Researcher: A phenylalanine on one of the target's helices has nanobody side chains gathered all around it. The target is a DUF5333 domain-containing protein from Pseudorhodobacter sp.

Its sequence: MTKIWPVFLIAATLAMGPALAEGKVPLPQEAHINDQLIAAAAGDILRHTCPTLEARTFVVLTKLAQLKSYTRAQGYDEAEVKLFLKDKAQKARIKASAKAYLSAAGALPDNPDSYCAAGEAEIAKGTQVGSLLRSTK

The starting nanobody: QVQLQESGGGLVQAGGSLRLSCAASAAPIIFPIMGWYRQAPGKERAAAAAASSSGLTAAADSVKGRFTISRDNAKNTVYLQMNSLKPEDTAVYYCAALLNLDDRLDYWGQGTQVTVSS

Computed backbone of the complex, before any changes:
Amino acid sequence: MTKIWPVFLIAATLAMGPALAEGKVPLPQEAHINDQLIAAAAGDILRHTCPTLEARTFVVLTKLAQLKSYTRAQGYDEAEVKLFLKDKAQKARIKASAKAYLSAAGALPDNPDSYCAAGEAEIAKGTQVGSLLRSTK
Amino acid sequence: QVQLQESGGGLVQAGGSLRLSCAASAAPIIFPIMGWYRQAPGKERAAAAAASSSGLTAAADSVKGRFTISRDNAKNTVYLQMNSLKPEDTAVYYCAALLNLDDRLDYWGQGTQVTVSS
């Protein structure tokens, strides 16, 4: 009945930080924030790889404003969110997840045209990634 | 009725600068998003830049590093500083605003002409 593992996790949580560790999921593990960041990163890769895909500037900004409002509503400190977003390891993790998403969508690193096809499919399906993009074709 | 009024357009030489302004009148709230679209001759209207009331900004890749968007929330006014202008920046520039964060563009200005001569 007494497992060392649960006690060890509790102690580690209490050592991490006062304000957010007590009431909120740590930012790297908060599903909604990370899903939004992964979708934005996937859209960013698509628009930089495919010349016929553009960001929908007002939509992108609206999504960022909504995400900022969400972080405040969940009780995250603005300074902590800024540090999380600037952290190189977190940015690398989010970018890797975005690459995995695009690979599953048919994007092949050695074939730039496959990124255009993946982006057009995302737009046509009305996915979260597709909603950030417009096709100039 | 809400009205968006653009100003600051005109004729400028390539490499020059212009500053556009858009003031909202009779607005019931500070708009969450304000920004600029542009329409070049024979082209579809395309987003140029946008700013949130909380200080977030975004810009199209074609204008990044050359155009800077800013806001004065107290005046419900958005500004577009356009530097290093190119002939391809020639367009009618439209102010646009969202009443809420549902990403529908609820309000449009009449447009101001920007002409960049070579």
């Amino acid at each position: 009945m007494t497992k060392i593992w649960p006690v060890f996790l509790i102690a580690a949580t209490l050592a991490m930080g006062p304000a957010l560790a007590e009431g909120k999921v740590p930012l790297p593990q908060e599903a909604h924030i990370n899903d939004q960041l992964i979708a934005a990163a996937a859209g960013d890769i698509l628009r930089h790889t495919c010349p016929t895909l553009e960001a929908r500037t007002f939509v992108v900004l609206t999504k960022l404003a909504q995400l900022k409002s969400y972080t405040r509503a969940q009780g995250y400190d603005e300074a902590e969110v800024k540090l999380f977003l600037k952290d190189k390891a977190q940015k690398a993790r989010i970018k890797a997840s975005a690459k995995a998403y695009l690979s599953a969508a048919g994007a092949l690193p050695d074939n730039p045209d496959s990124y255009c096809a993946a982006g057009e499919a995302e737009i046509a399906k009305g996915t979260q990634v597709g909603s950030l993009l417009r096709s100039t074709k | 009725q809400v009205q968006l009024q653009e100003s600051g357009g005109g004729l400028v030489q390539a490499g020059g600068s212009l500053r556009l302004s858009c003031a909202a009148s009779a607005a019931p709230i500070i708009f969450p998003i304000m920004g600029w679209y542009r329409q070049a001759p024979g082209k579809e209207r395309a987003a140029a830049a946008a700013a949130s009331s909380s200080g977030l900004t975004a810009a199209a890749d074609s204008v990044k590093g050359r155009f800077t968007i800013s806001r004065d929330n107290a005046k419900n006014t958005v500004y577009l500083q356009m530097n290093s202008l190119k002939p391809e920046d020639t367009a009618v520039y439209y102010c646009a605003a969202l009443l809420n964060l549902d990403d529908r563009l609820d309000y449009w200005g009449q447009g101001t002409q920007v002409t960049v001569s070579s």

What holds them together?

Modeller: Every structure and binding outcome here is a prediction from modelled complexes, not a measurement. Numbering is sequential along each chain. That phenylalanine is target Phe58, surrounded by binder Ile33, Tyr37, Ala47, Ala50, Ala96, Leu98 and Leu105. Binder Glu44 and Asp61 form salt bridges with target Arg134 and Arg47.

Researcher: The first step changes the binder's alanine 58 to leucine, leucine 98 to aspartate, aspartate 102 to asparagine and aspartate 106 to histidine. Ala58, in CDR2, touches target Leu61, Leu98 touches Phe58, and the aspartates lack steady contacts. Is binding tighter?

Modeller: Yes, it is predicted to be tighter, making this the current lead. Binder Leu58 reaches target Thr57, Val60 and Leu61, Asp98 only grazes Thr62, and binder Ser54 gains a backbone hydrogen bond to Lys68. Fuller hydrophobic coverage plausibly helps, though no substitution is isolated.

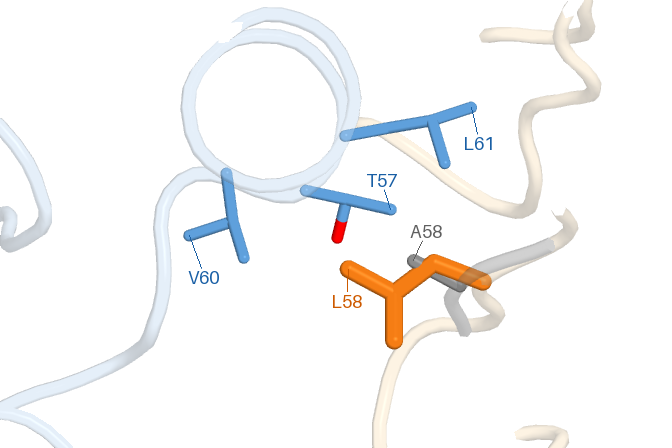
Alanine 58 to leucine beside target Thr57, Val60 and Leu61, with the old side chain gray, the new orange and the target blue. The close-ups each come from a single predicted structure, whose polar contacts are dashed; a bond that most other predictions lack is treated as absent in the text.

Researcher: Take serine 52 to aspartate, leucine 58 to methionine, leucine 101 to valine and aspartate 103 to glycine. Leu58 covers that patch, CDR3's Leu101 meets target Thr62, Ala65 and Gln66, and the others make glancing contacts. Does the complex strengthen or weaken?

Modeller: It weakens in the prediction. Met58 trades target Leu61 for Ala55, Val101 holds only Gln66, and the Lys68 bond disappears. Thinner packing along the helix may be responsible.

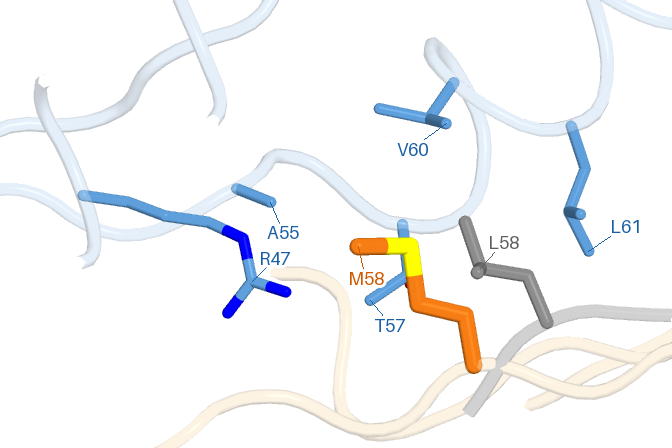
Leucine 58 to methionine near target Ala55, Thr57, Val60 and Leu61.

Researcher: Would binding suffer with proline 32 to alanine and asparagine 100 to aspartate? Neither loop residue steadily touches the target.

Modeller: Yes, predicted binding suffers badly, with no reliable docking. Contacts don't explain it.

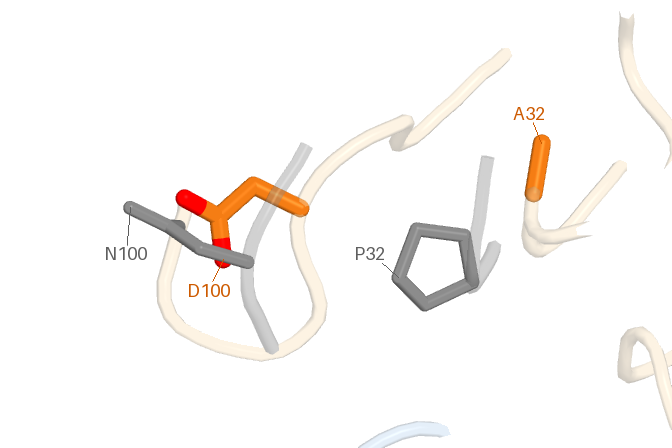
Proline 32 to alanine and asparagine 100 to aspartate, with no target residue close enough to draw.

Researcher: Suppose I order proline 32 to alanine with serine 54 to glycine, at CDR2's link to target Lys68. Better or worse?

Modeller: Far worse, by prediction, and the pose is uncertain. Both substitutions allow more backbone freedom, which might unsettle these loops.

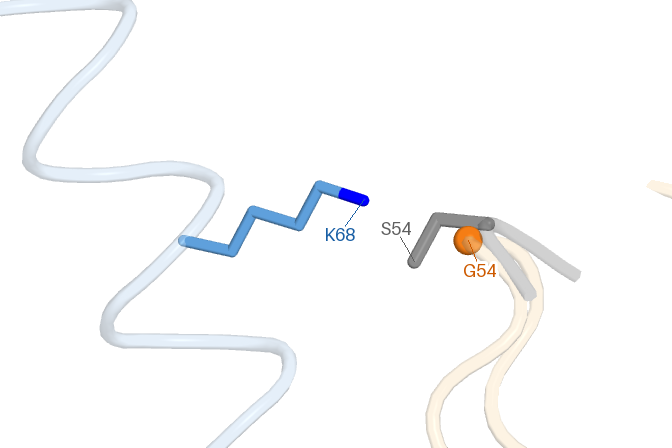
Serine 54 to glycine near target Lys68, overlaid on the lead's pose.

Researcher: Consider leucine 56 to isoleucine, asparagine 102 to aspartate, aspartate 103 to serine and leucine 105 to tyrosine. Leu56 lies against target Leu64, Ala65 and Lys68, and Leu105 against Phe58; the others contribute little contact. Is this variant worse?

Modeller: Yes, it is expected to bind worse. Ile56 touches only Leu61, Ser103 meets Val59, Tyr105 has no steady partner, and Ser54 releases Lys68. Branching nearer the backbone may keep isoleucine from reaching along the helix.

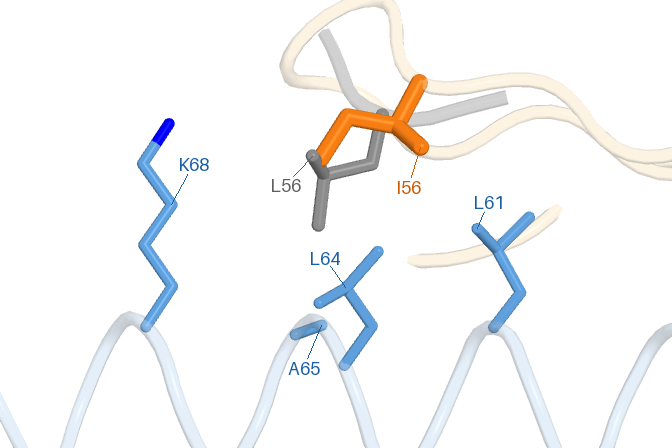
Leucine 56 to isoleucine near target Leu61, Leu64, Ala65 and Lys68.

Researcher: What about glycine 35 to serine, leucine 58 to alanine, aspartate 98 to asparagine and leucine 101 to phenylalanine? Gly35 skims target Phe58, Asp98 skims Thr62, and both leucines pack against the helix. Does it bind more tightly?

Modeller: No, modelled binding is much weaker, without a trustworthy pose. Shrinking one packing residue while enlarging another could spoil the fit.

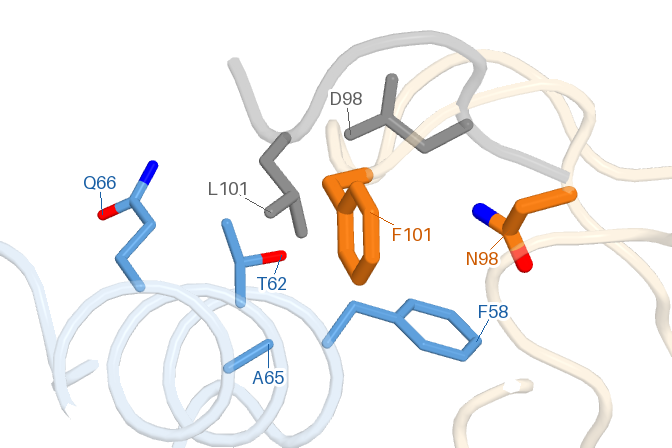
Leucine 101 to phenylalanine and aspartate 98 to asparagine, with target Phe58, Thr62, Ala65 and Gln66.

Researcher: Now glycine 35 to alanine, leucine 56 to phenylalanine, leucine 101 to isoleucine and leucine 105 to tryptophan. Gly35 and Leu105 border target Phe58, and the other leucines share Ala65. Stronger or weaker?

Modeller: The computed complex is much weaker and has no settled arrangement. The added bulk may crowd the helix.

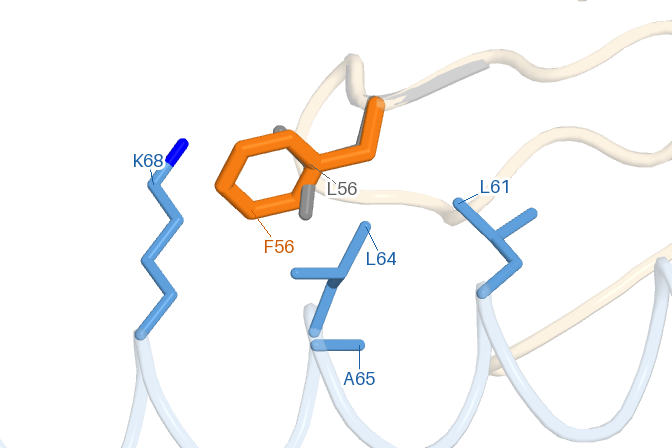
Leucine 56 to phenylalanine near target Leu64, Ala65 and Lys68, overlaid on the lead's pose.

Researcher: Would glycine 35 to alanine, alanine 51 to glutamate, leucine 56 to alanine and leucine 101 to arginine hurt binding? Ala51 brushes target Leu61, and the others sit as just described.

Modeller: Yes, severely in the prediction, leaving no dependable pose. Losing both leucines and adding charges beside a hydrophobic surface is a likely cause.

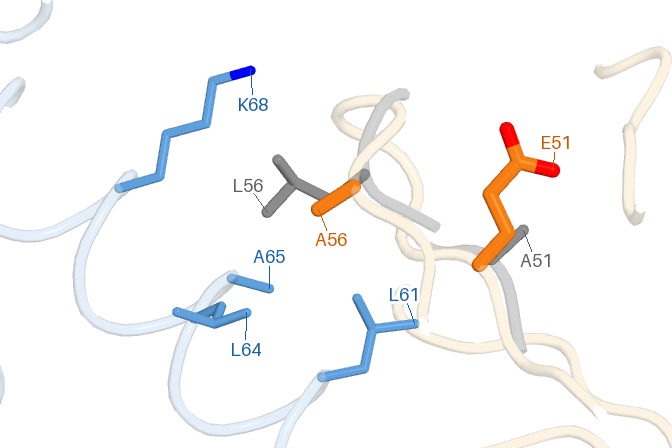
Leucine 56 to alanine and alanine 51 to glutamate near target Leu61, Leu64, Ala65 and Lys68, overlaid on the lead's pose.

Researcher: CDR1's Ile33 rests on target Phe58 and Leu61, while Ser52 grazes Leu61 and Ala65. If I order isoleucine 33 to methionine with serine 52 to arginine, is that better or worse?

Modeller: Expected binding drops sharply, and the docking is unclear. Arginine may be too large here, though methionine could also disturb the central packing.

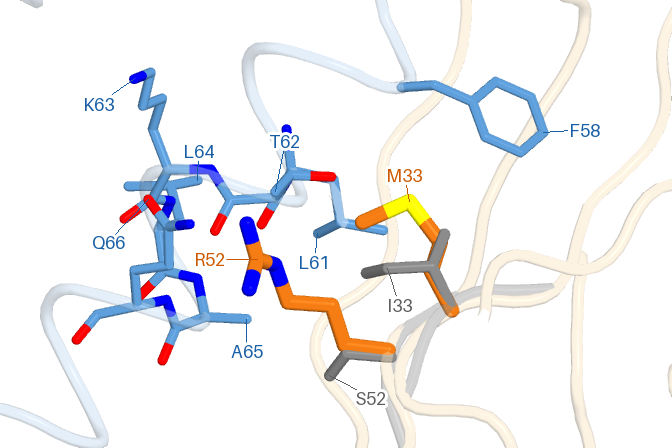
Isoleucine 33 to methionine and serine 52 to arginine near target Phe58, Leu61 and Ala65, overlaid on the lead's pose.

Researcher: Is proline 28 to glycine with serine 54 to glycine worse? Pro28 has no steady contact, and Ser54 bonds to target Lys68.

Modeller: No, predicted binding is comparable, so the lead stays. Gly54 only brushes Lys68 and binder Leu56 loses Ala65. That hydrogen bond seems dispensable, so Gly54 alone probably doesn't explain the earlier drop.

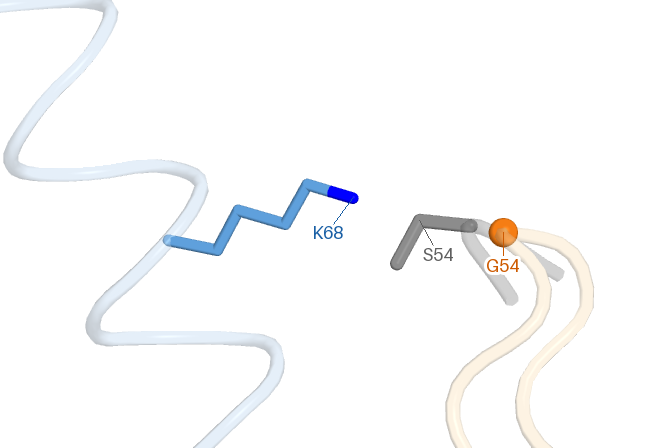
Serine 54 to glycine beside target Lys68.

Researcher: Take isoleucine 33 to aspartate, methionine 34 to tryptophan, leucine 101 to histidine and aspartate 103 to leucine. Ile33 and Leu101 pack on the helix, Met34 skims target Phe58, and Asp103 skims Val59, Thr62 and Lys63. Is binding tighter?

Modeller: No, it is predicted to be far weaker, with no convincing pose. Burying aspartate against Phe58 and Leu61 would be costly, which may contribute.

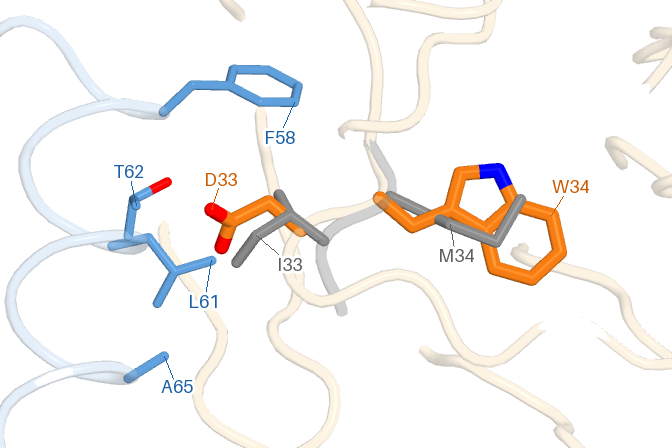
Isoleucine 33 to aspartate and methionine 34 to tryptophan near target Phe58 and Leu61, overlaid on the lead's pose.

Researcher: Do proline 28 to glycine, phenylalanine 31 to proline, proline 32 to alanine and asparagine 100 to aspartate strengthen or weaken the complex? None of the old residues has a steady contact.

Modeller: They strengthen the modelled complex, which becomes the current lead. The new residues also lack steady contacts, but binder Asn102 gains a hydrogen bond to target Gln66. Ala32 and Asp100 fared badly as a pair, so context matters: Pro31 may restore a CDR1 constraint lost with Pro32.

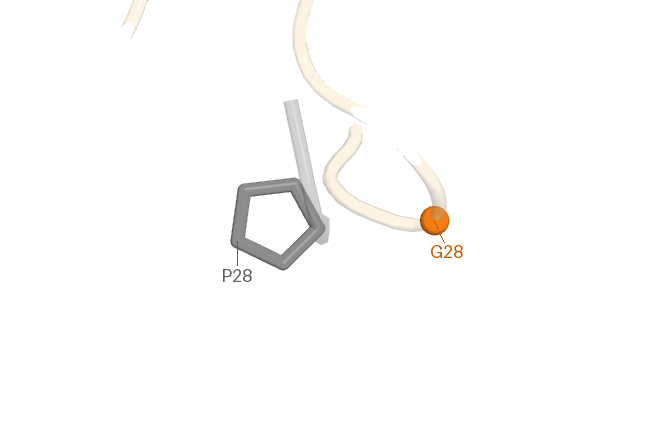
Proline 28 to glycine, with no target residue close enough to draw.

Researcher: Would binding suffer from glycine 35 to arginine, alanine 50 to glutamine, threonine 57 to valine and alanine 96 to arginine? Binder Thr57 grazes target Leu61, and the rest line the space around Phe58.

Modeller: Yes, greatly by prediction, and no pose is reliable. Long polar side chains probably fill the room the ring needs.

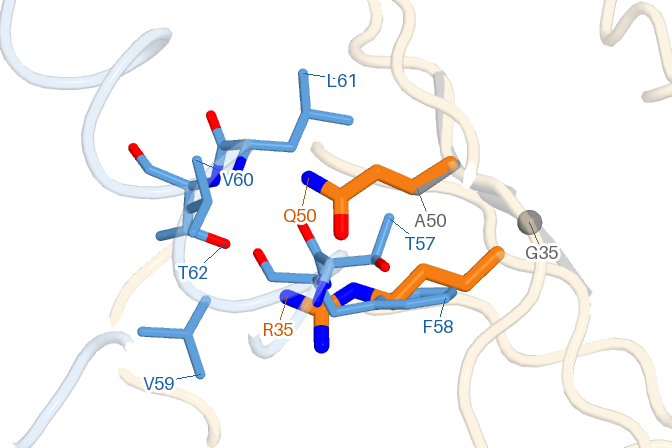
Alanine 50 to glutamine and glycine 35 to arginine around target Phe58, overlaid on the lead's pose.

Researcher: Would ordering alanine 59 to leucine with leucine 101 to arginine get me better or worse binding? Ala59 brushes target Thr57, while Leu101 packs on Thr62, Ala65 and Gln66 and bonds to Gln66 through the backbone.

Modeller: Much worse, as computed. Arg101 keeps that bond but loses the packing, and Leu59 finds no steady partner. Binder Ala47, Leu58 and Asn102 lose target Phe58, Leu61 and Gln66 respectively. The backbone bond apparently cannot replace hydrophobic fit.

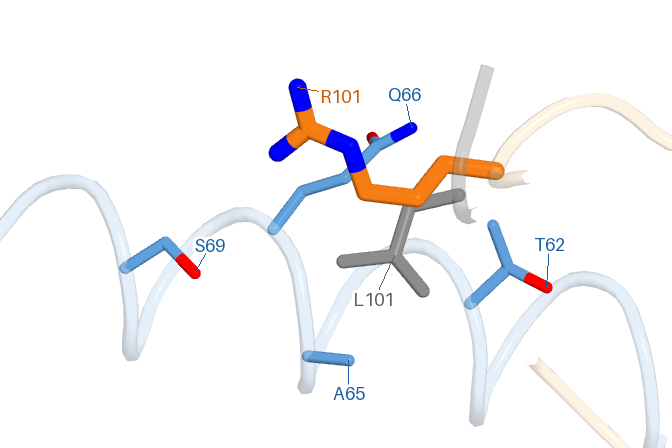
Leucine 101 to arginine near target Thr62, Ala65, Gln66 and Ser69.

Researcher: Is aspartate 103 to serine with leucine 105 to tyrosine worse? In the current lead, neither CDR3 residue has a steady contact.

Modeller: No, it is predicted to bind better and becomes the current lead. Neither newcomer steadily touches the target, but binder Ala50 gains Leu61 and Asp98 gains Phe58, while Asn102 loses its bond. The effect is probably indirect. This pair appeared in a weaker variant, where Ile56, Asp102 or the older loops may have masked it.

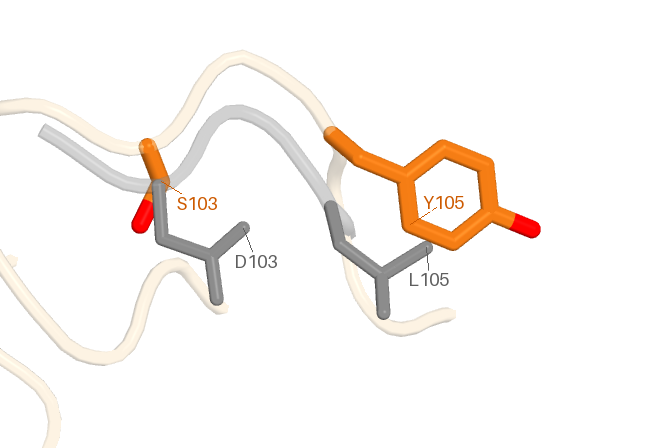
Aspartate 103 to serine and leucine 105 to tyrosine, with no target residue close enough to draw.

Researcher: Does isoleucine 33 to leucine with leucine 56 to aspartate bind more tightly? Ile33 touches target Phe58 and Leu61; Leu56 touches Leu64, Ala65 and Lys68.

Modeller: No, expected binding is weaker. Leu33 adds Thr62, and Asp56 keeps Leu64 and forms a salt bridge with Lys68, but loses Ala65. Binder Ala47 and Ala50 lose target Thr57 and Leu61. An exposed salt bridge may not repay the lost packing.

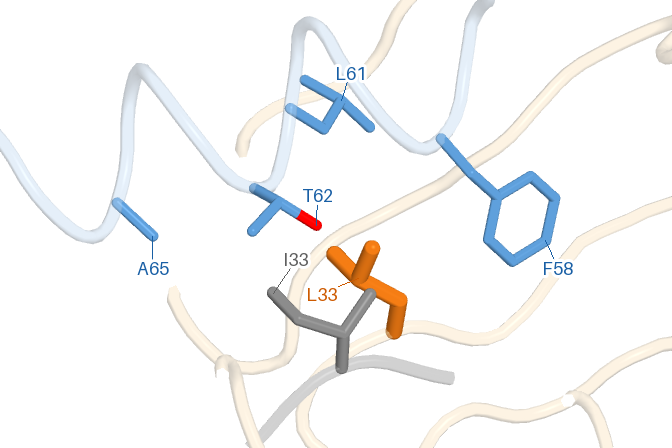
Isoleucine 33 to leucine near target Phe58, Leu61, Thr62 and Ala65.

Researcher: Which design is best overall?

Modeller: The current lead, combining steps one, twelve and fifteen. It has a confident modelled interface and far better predicted binding than the start.

Its sequence: QVQLQESGGGLVQAGGSLRLSCAASAAGIIPAIMGWYRQAPGKERAAAAAASSSGLTLAADSVKGRFTISRDNAKNTVYLQMNSLKPEDTAVYYCAADLDLNSRYHYWGQGTQVTVSS

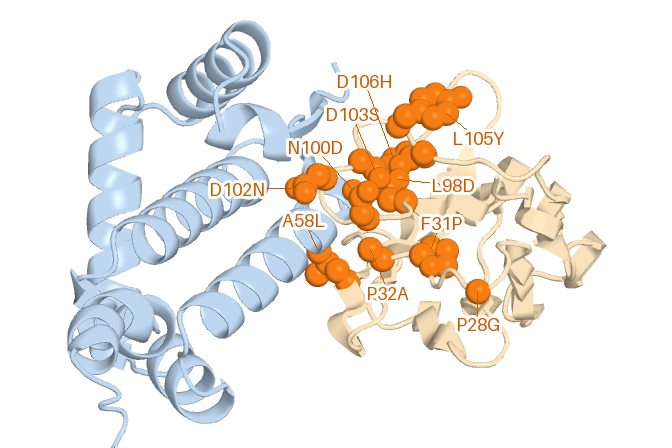
The final complex, with the target pale blue, the binder pale orange and side chains changed from the start as orange spheres.

Researcher: What does this target want from a binder?

Modeller: The predictions favor a roomy, mostly hydrophobic pocket for target Phe58: binder Ile33 and Tyr37, small residues at 35, 47, 50 and 96, and further contact from Asp98 and His106. They favor leucines along the helix, with binder 58 on target Thr57, Val60 and Leu61, 56 on Leu64, Ala65 and Lys68, and 101 on Ala65 and Gln66. Binder Glu44 and Asp61 keep their salt bridges to Arg134 and Arg47, though no step tests them.

They argue against crowding the pocket, replacing those leucines, or removing Pro32 without a neighboring proline. Since substitutions come in groups, these preferences are inferences, and loop residues away from the target need judging in combination.